The target is a winged helix DNA-binding domain-containing protein from Bacteroidota, and the sequence used here may be just one domain of it. Its binding site is mostly helical, mixing hydrophobic side chains with polar and charged ones.

Target sequence: MFKELNPLLHSELRLAIMSILVSVEEAEFSYLKQQTGATAGNLSVQIDKLNKAEYVEVIKTFKGKMPCTICKITPKGLEAFEEYVDALKSYITLPRV

The starting design was a 77-residue minibinder: DNRYSPATFQFINAMVLLYYRRELRKKYSDVKMRAIYATEEEIFFKVKIEGRRFLLTVVFLDPDDPGAPAGTLREIQ

Folding the sequences together gives this model.
Amino acid sequence: MFKELNPLLHSELRLAIMSILVSVEEAEFSYLKQQTGATAGNLSVQIDKLNKAEYVEVIKTFKGKMPCTICKITPKGLEAFEEYVDALKSYITLPRV
Amino acid sequence: DNRYSPATFQFINAMVLLYYRRELRKKYSDVKMRAIYATEEEIFFKVKIEGRRFLLTVVFLDPDDPGAPAGTLREIQ
């Protein structure tokens, strides 16, 4: 039986954001932009969606006098990503012989 | 052999982390992991298990069993 995929995670850009943050725990906005190749505007919109769902914590701080945005995976975000991966397995069924 | 896009590479790394974190949490209650180095051939995770520090090295290419990653856990200072 095919499981429903979390629509918030079933997006190329949002999945890439979550994948990076699962691997490194936290990253600056500039790093995420570099790794995803997204425009700053689109990246910001997608991070806001993930933050609203409580999957990603957004910390606005400073490096010296320069604004710096740090994104961090939350426990809820990590759990949602694990569930997404598990649900995705229902679409990848190898025949048993 | 560079079979994966950058986005697919990141997704695979995240899935590998989740697999090993899940396996370790079967035995230990306080497991923290993050990737510190990754290539198409191997990933290094820093692992903290109940206050003790480890390096987990995962290798993707196994000539004898393609697609089966091999992980080695080594305690560090």
């Amino acid at each position: 039986m095919f499981k429903e995929l979390n629509p918030l995670l079933h997006s190329e850009l949002r999945l890439a954001i979550m994948s990076i943050l699962v691997s490194v725990e936290e990253a600056e906005f500039s790093y995420l932009k570099q790794q995803t190749g997204a425009t700053a505007g689109n990246l910001s919109v997608q991070i806001d969606k993930l933050n609203k769902a409580e999957y990603v914590e957004v910390i606005k701080t400073f490096k010296g006098k320069m604004p710096c945005t740090i994104c961090k995976i939350t426990p809820k975000g990590l759990e949602a990503f694990e569930e997404y991966v598990d649900a995705l397995k229902s679409y990848i069924t190898l025949p048993r012989v | 052999d560079n079979r994966y896009s950058p986005a697919t590479f990141q997704f695979i790394n995240a899935m590998v982390l989740l697999y090993y974190r899940r396996e370790l949490r079967k035995k230990y209650s306080d497991v923290k992991m993050r990737a510190i180095y990754a290539t198409e051939e191997e990933i290094f995770f820093k692992v903290k298990i109940e206050g003790r520090r480890f390096l987990l090295t995962v290798v993707f290419l196994d000539p004898d069993d393609p697609g089966a990653p091999a992980g080695t856990l080594r305690e560090i200072q």

In that design, the binder's first helix lay against target Ile20, Val22, Phe81 and Val85 and reached the acidic pair Glu82 and Asp86, while its first strand met target Ser23 and Val24. All structures and binding effects described here were computed, and none was measured in a laboratory.

The first variant, L17K+R21K, had lower predicted affinity than the start. On the binder's first helix, Leu17 had rested against target Val22 and Ser23, and Arg21 had formed a salt bridge with target Glu82. The variant could not be placed reliably on the target, so its contacts are unknown. A lysine beside valine is a plausible mismatch, though losing arginine's broad charged group may also have mattered.

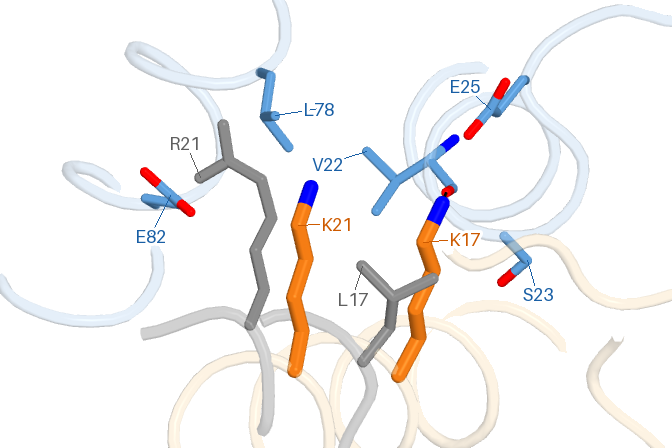
L17K+R21K is shown near target Val22, Ser23 and Glu82, with old side chains in gray, new ones in orange and target residues in blue. Only one of the repeated predictions is pictured each time, with dashes for its possible hydrogen bonds; the description keeps to bonds found in a majority of the models.

With L18Y+R34K, predicted affinity was much lower. Binder Leu18 had sat among target Val22, Phe81 and Glu82, while Arg34, on the binder's first strand, had leaned on target Val24. No dependable binding arrangement emerged. Tyrosine's larger, rigid ring may have fitted poorly in leucine's space, but its effect cannot be separated from that of the lysine.

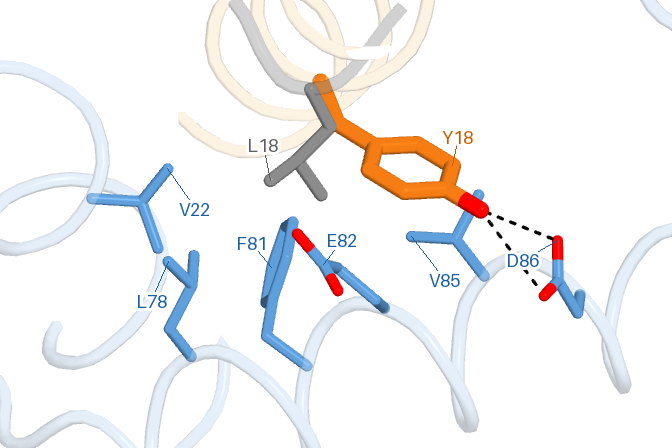
L18Y is shown among target Val22, Phe81, Glu82 and Val85.

R21N+R22L also lowered predicted affinity sharply. The binder's neighbouring arginines had made salt bridges, Arg21 to target Glu82 and Arg22 to target Asp86. The variant's position was uncertain, but neither asparagine nor leucine carries a charge, so this acidic patch probably lost its partners.

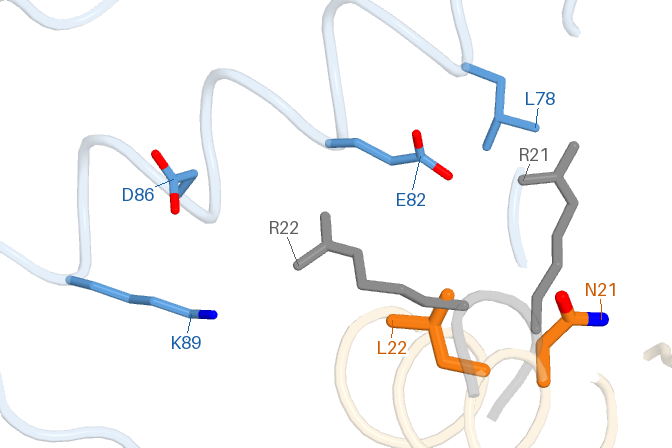
R21N+R22L appears beside target Glu82, Asp86 and Lys89.

For R34Q+A35T, predicted affinity was lower. Both substitutions fell on the binder's first strand, where Arg34 had touched target Val24 and Ala35 had shared a backbone-to-backbone hydrogen bond with target Ser23. Threonine branches close to the backbone and might have crowded that pairing, or glutamine might have replaced arginine poorly. The modelled complex was too uncertain to tell.

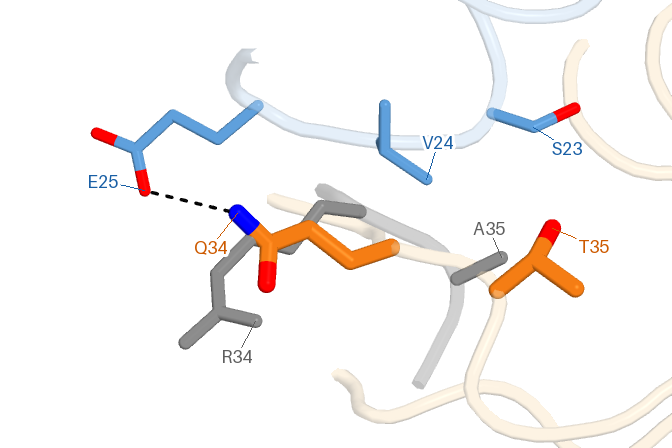
R34Q+A35T is drawn with target Ser23, Val24 and Glu25.

Q10H+F11L gave higher predicted affinity and became the running best. On the binder's first helix, Gln10 had contacted target Ile20 and hydrogen-bonded to target Gln35. His10 kept both interactions and added packing against target Ser19, as suits a flat ring with polar nitrogens. Binder Phe11 had reached target Leu15, Phe81, Val85 and Leu88, whereas the smaller Leu11 retained only Phe81.

Farther away, binder Arg22 gained packing and a salt bridge with target Glu82, and binder Arg34 picked up target Glu25. The helix may have settled a little differently, trading hydrophobic contact in one place for charge pairing in another. Neither substitution was tested alone, and both were carried forward.

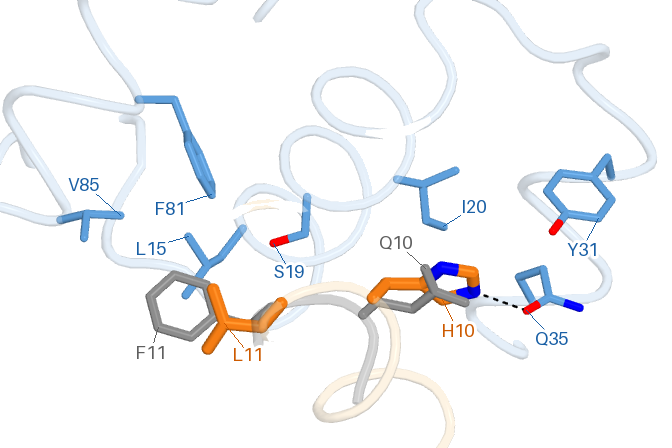
Q10H+F11L is shown with target Ser19, Ile20, Gln35 and Phe81.

Against this new running best, L17I+L18H had much lower predicted affinity. Binder Leu17 had covered target Val22 and Ser23, and Leu18 had lain against target Phe81 and Glu82. The variant found no well-defined placement. Isoleucine is less comfortable in a helix than leucine, and histidine is a more polar neighbour for Phe81, so either could have disturbed the fit.

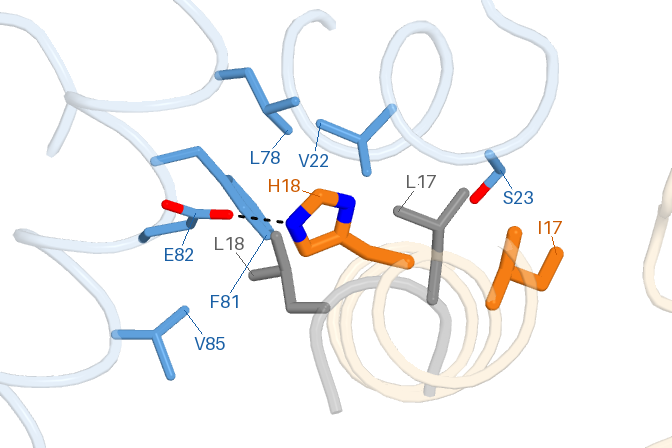
L17I+L18H appears near target Val22, Ser23, Phe81 and Glu82.

H10Y+R34L brought a large drop in predicted affinity. Binder His10 had fitted against target Ser19 and Ile20 while bonding to Gln35, and binder Arg34 had contacted target Glu25. No trustworthy new contacts were available. Tyrosine may have been too long to preserve the hydrogen bond, and leucine removed a positive charge from beside an acidic residue.

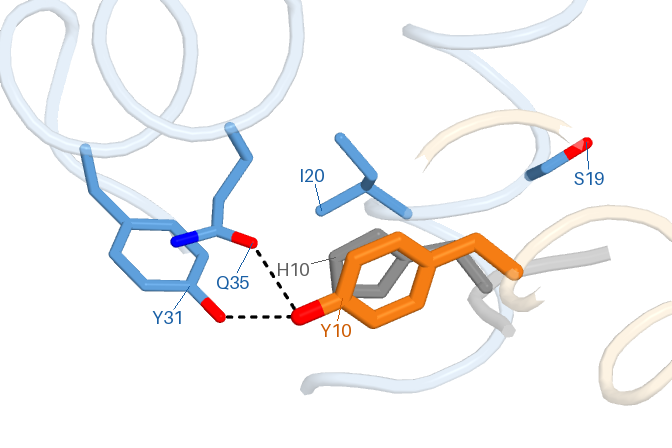
H10Y is drawn among target Ser19, Ile20, Tyr31 and Gln35.

For E42L+G67F, predicted affinity was higher, and both substitutions joined the running best. Binder position 42 lies on the second strand and position 67 in a loop, and neither had a lasting contact with the target before or after. The contacts do not explain the gain, although an effect on the binder's own fold is possible.

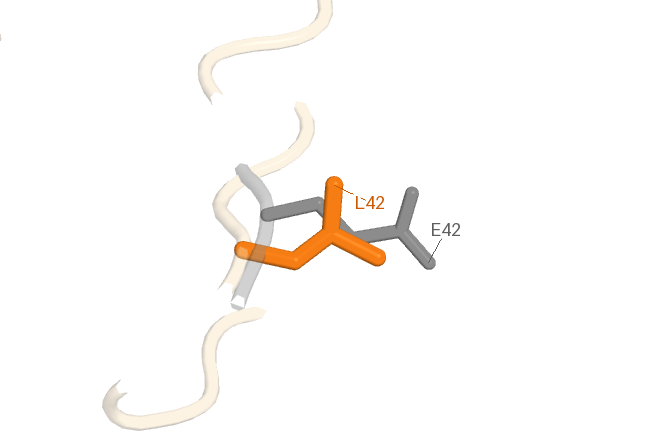
E42L is shown with no target residue close enough to draw.

H10N+L17F left predicted affinity much lower. Binder Asn10 still touched target Ile20, but it lost histidine's contacts with target Ser19 and Gln35, including the hydrogen bond. Binder Phe17 met target Val22 and Ser23 as leucine had, yet the nearby backbone hydrogen bond from binder Ala14 to Ser23 disappeared. Asparagine may have been too short to reach Gln35, and the bulky phenylalanine may have nudged the helix away.

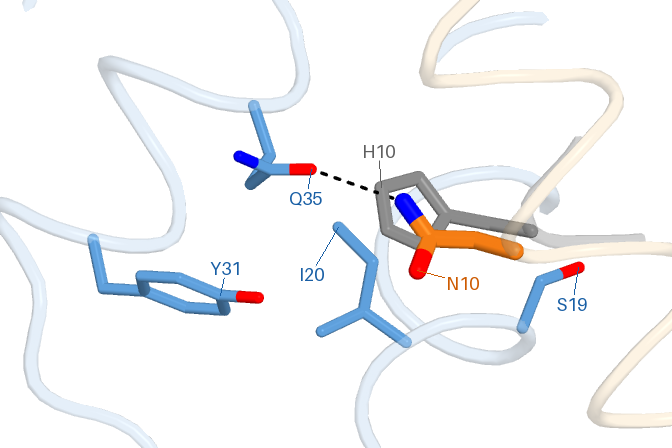
H10N appears with target Ser19, Ile20, Tyr31 and Gln35.

F44L+P69H raised predicted affinity and was carried forward as the new running best. These positions, on the binder's second and fourth strands, made no persistent contact with the target with either the old or the new side chains. Any benefit was presumably indirect, since the contacts offer no explanation.

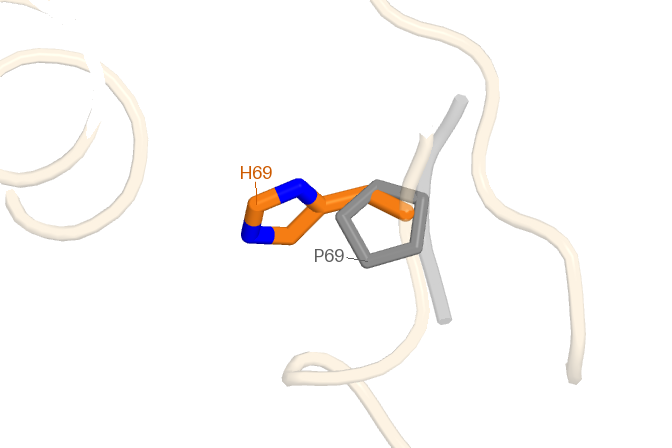
P69H is shown without target residues, as none lies near enough.

With L17Y+R22H, predicted affinity fell steeply. Binder Tyr17 kept leucine's contacts with target Val22 and Ser23. Binder Arg22, however, had formed salt bridges to both target Glu82 and Asp86, and His22 kept no lasting hold on the target. Histidine is shorter and mostly uncharged at neutral pH, making the lost charge pairing a likely cause, though a cost from tyrosine cannot be excluded.

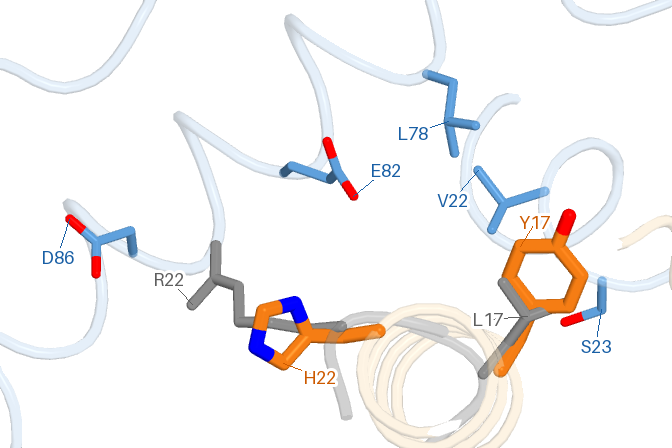
L17Y+R22H is drawn beside target Val22, Ser23, Glu82 and Asp86.

The variant A7L+A14M had much lower predicted affinity. On the binder's first helix, Ala7 had only grazed target Ala16, but Ala14 had been tucked against target Ser19, Val22 and Phe81, with its backbone bonded to Ser23. The variant could not be positioned with confidence. Such close quarters suggest there was little room for methionine, although Leu7 may have contributed.

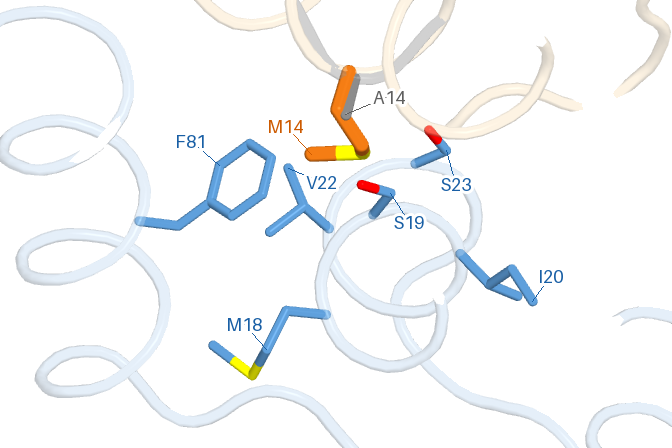
A14M is laid onto the earlier design's pose, near target Ser19, Val22, Ser23 and Phe81.

R3K+A35M left predicted affinity about the same, so the running best stayed. Binder position 3, in a loop, had no stable target contact as arginine or lysine. Binder Met35 preserved alanine's packing and backbone hydrogen bond with target Ser23, which makes sense for a bond that does not use the side chain. Elsewhere, binder His10 lost touch with target Ser19, and binder Arg21 with target Leu78, at no evident net cost.

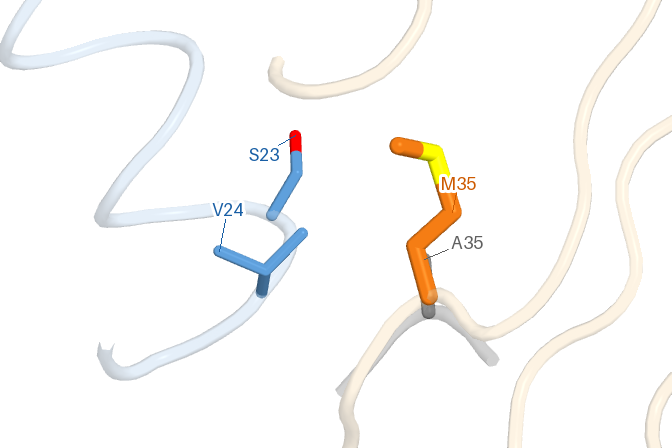
A35M is shown next to target Ser23 and Val24.

For L11R+R22Q, predicted affinity was far lower. Binder Leu11 had only brushed target Ser19 and Phe81, while binder Arg22 had bridged target Glu82 and Asp86. The modelled placement was too unreliable to show new contacts. Neutral glutamine cannot replace those salt bridges, and arginine at position 11 would bring a charge close to a largely hydrophobic patch, so either substitution may have been costly.

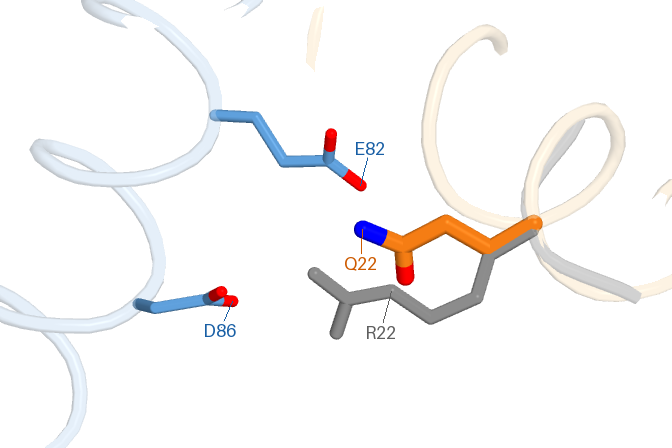
R22Q is laid onto the earlier design's pose, beside target Glu82 and Asp86.

With T8I+A35M, predicted affinity was essentially unchanged, and the variant was not kept. Position 8 on the binder's first helix did not steadily engage the target before or after, and Met35 again maintained the pairing with target Ser23. Binder Leu11 gained a contact with target Leu15, while binder His10 and Arg21 again slipped away from target Ser19 and Leu78, respectively. Methionine's extra length apparently found nothing useful to grip.

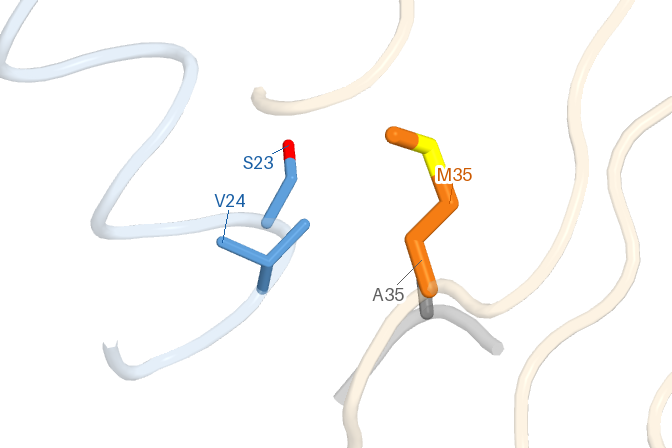
A35M is drawn alongside target Ser23 and Val24.

A14K+R22K gave much lower predicted affinity. Binder Lys14 touched target Ser23 and Phe81 and hydrogen-bonded to Ser23, but it gave up alanine's contacts with target Ser19 and Val22. Binder Lys22 kept the salt bridge to target Glu82 and lost the one to Asp86.

The binder also shifted on the target. Its Thr8 reached target Ile92 and its Leu11 met target Leu15 and Val85, while its His10 came away from target Ser19, Ile20 and Gln35. A long side chain in alanine's tight space may have displaced the helix, with the reduced charge pairing at position 22 perhaps adding to the loss.

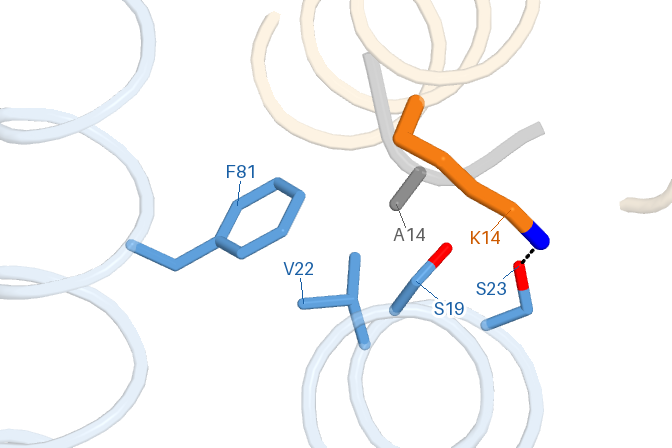
A14K appears among target Ser19, Val22, Ser23 and Phe81.

The best design overall carried Q10H+F11L+E42L+F44L+G67F+P69H. Its predicted affinity was much higher than that of the start, and its interface was modelled with confidence.

Final sequence: DNRYSPATFHLINAMVLLYYRRELRKKYSDVKMRAIYATEELILFKVKIEGRRFLLTVVFLDPDDPFAHAGTLREIQ

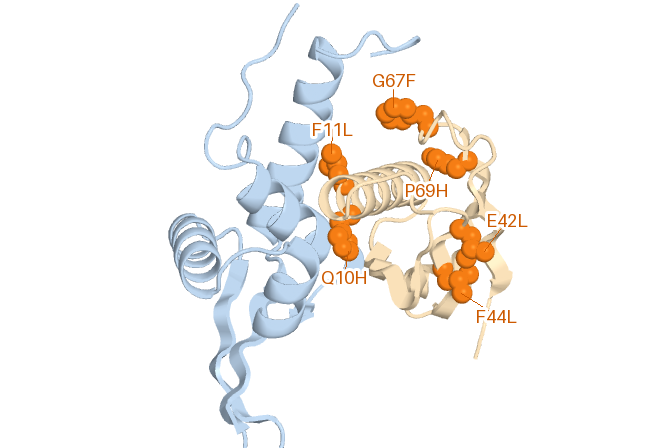
The whole final complex is shown with the target in pale blue, the binder in pale orange and the side chains that differ from the start as orange spheres.

For this target, the predictions favor a closely seated helix with a small residue at binder position 14. Alanine fitted against target Ser19, Val22 and Phe81, flanked by hydrophobic binder residues Met15, Leu17 and Leu18. Position 10 appears to need a polar side chain that reaches target Gln35, with histidine doing best alongside Leu11. Arginines are favored at positions 21 and 22, facing the target's acidic Glu82 and Asp86, and at position 34, beside target Val24 and Glu25. Position 35 should preserve its backbone hydrogen bond to target Ser23, as alanine and methionine did.

The predictions argue against long side chains at binder position 14, rings at 17 or 18, and replacing the interface arginines, even with lysine. Because substitutions came in pairs, each of these preferences is an inference. Positions away from the target also deserve attention, since predicted affinity rose twice through substitutions that made no lasting contact with it.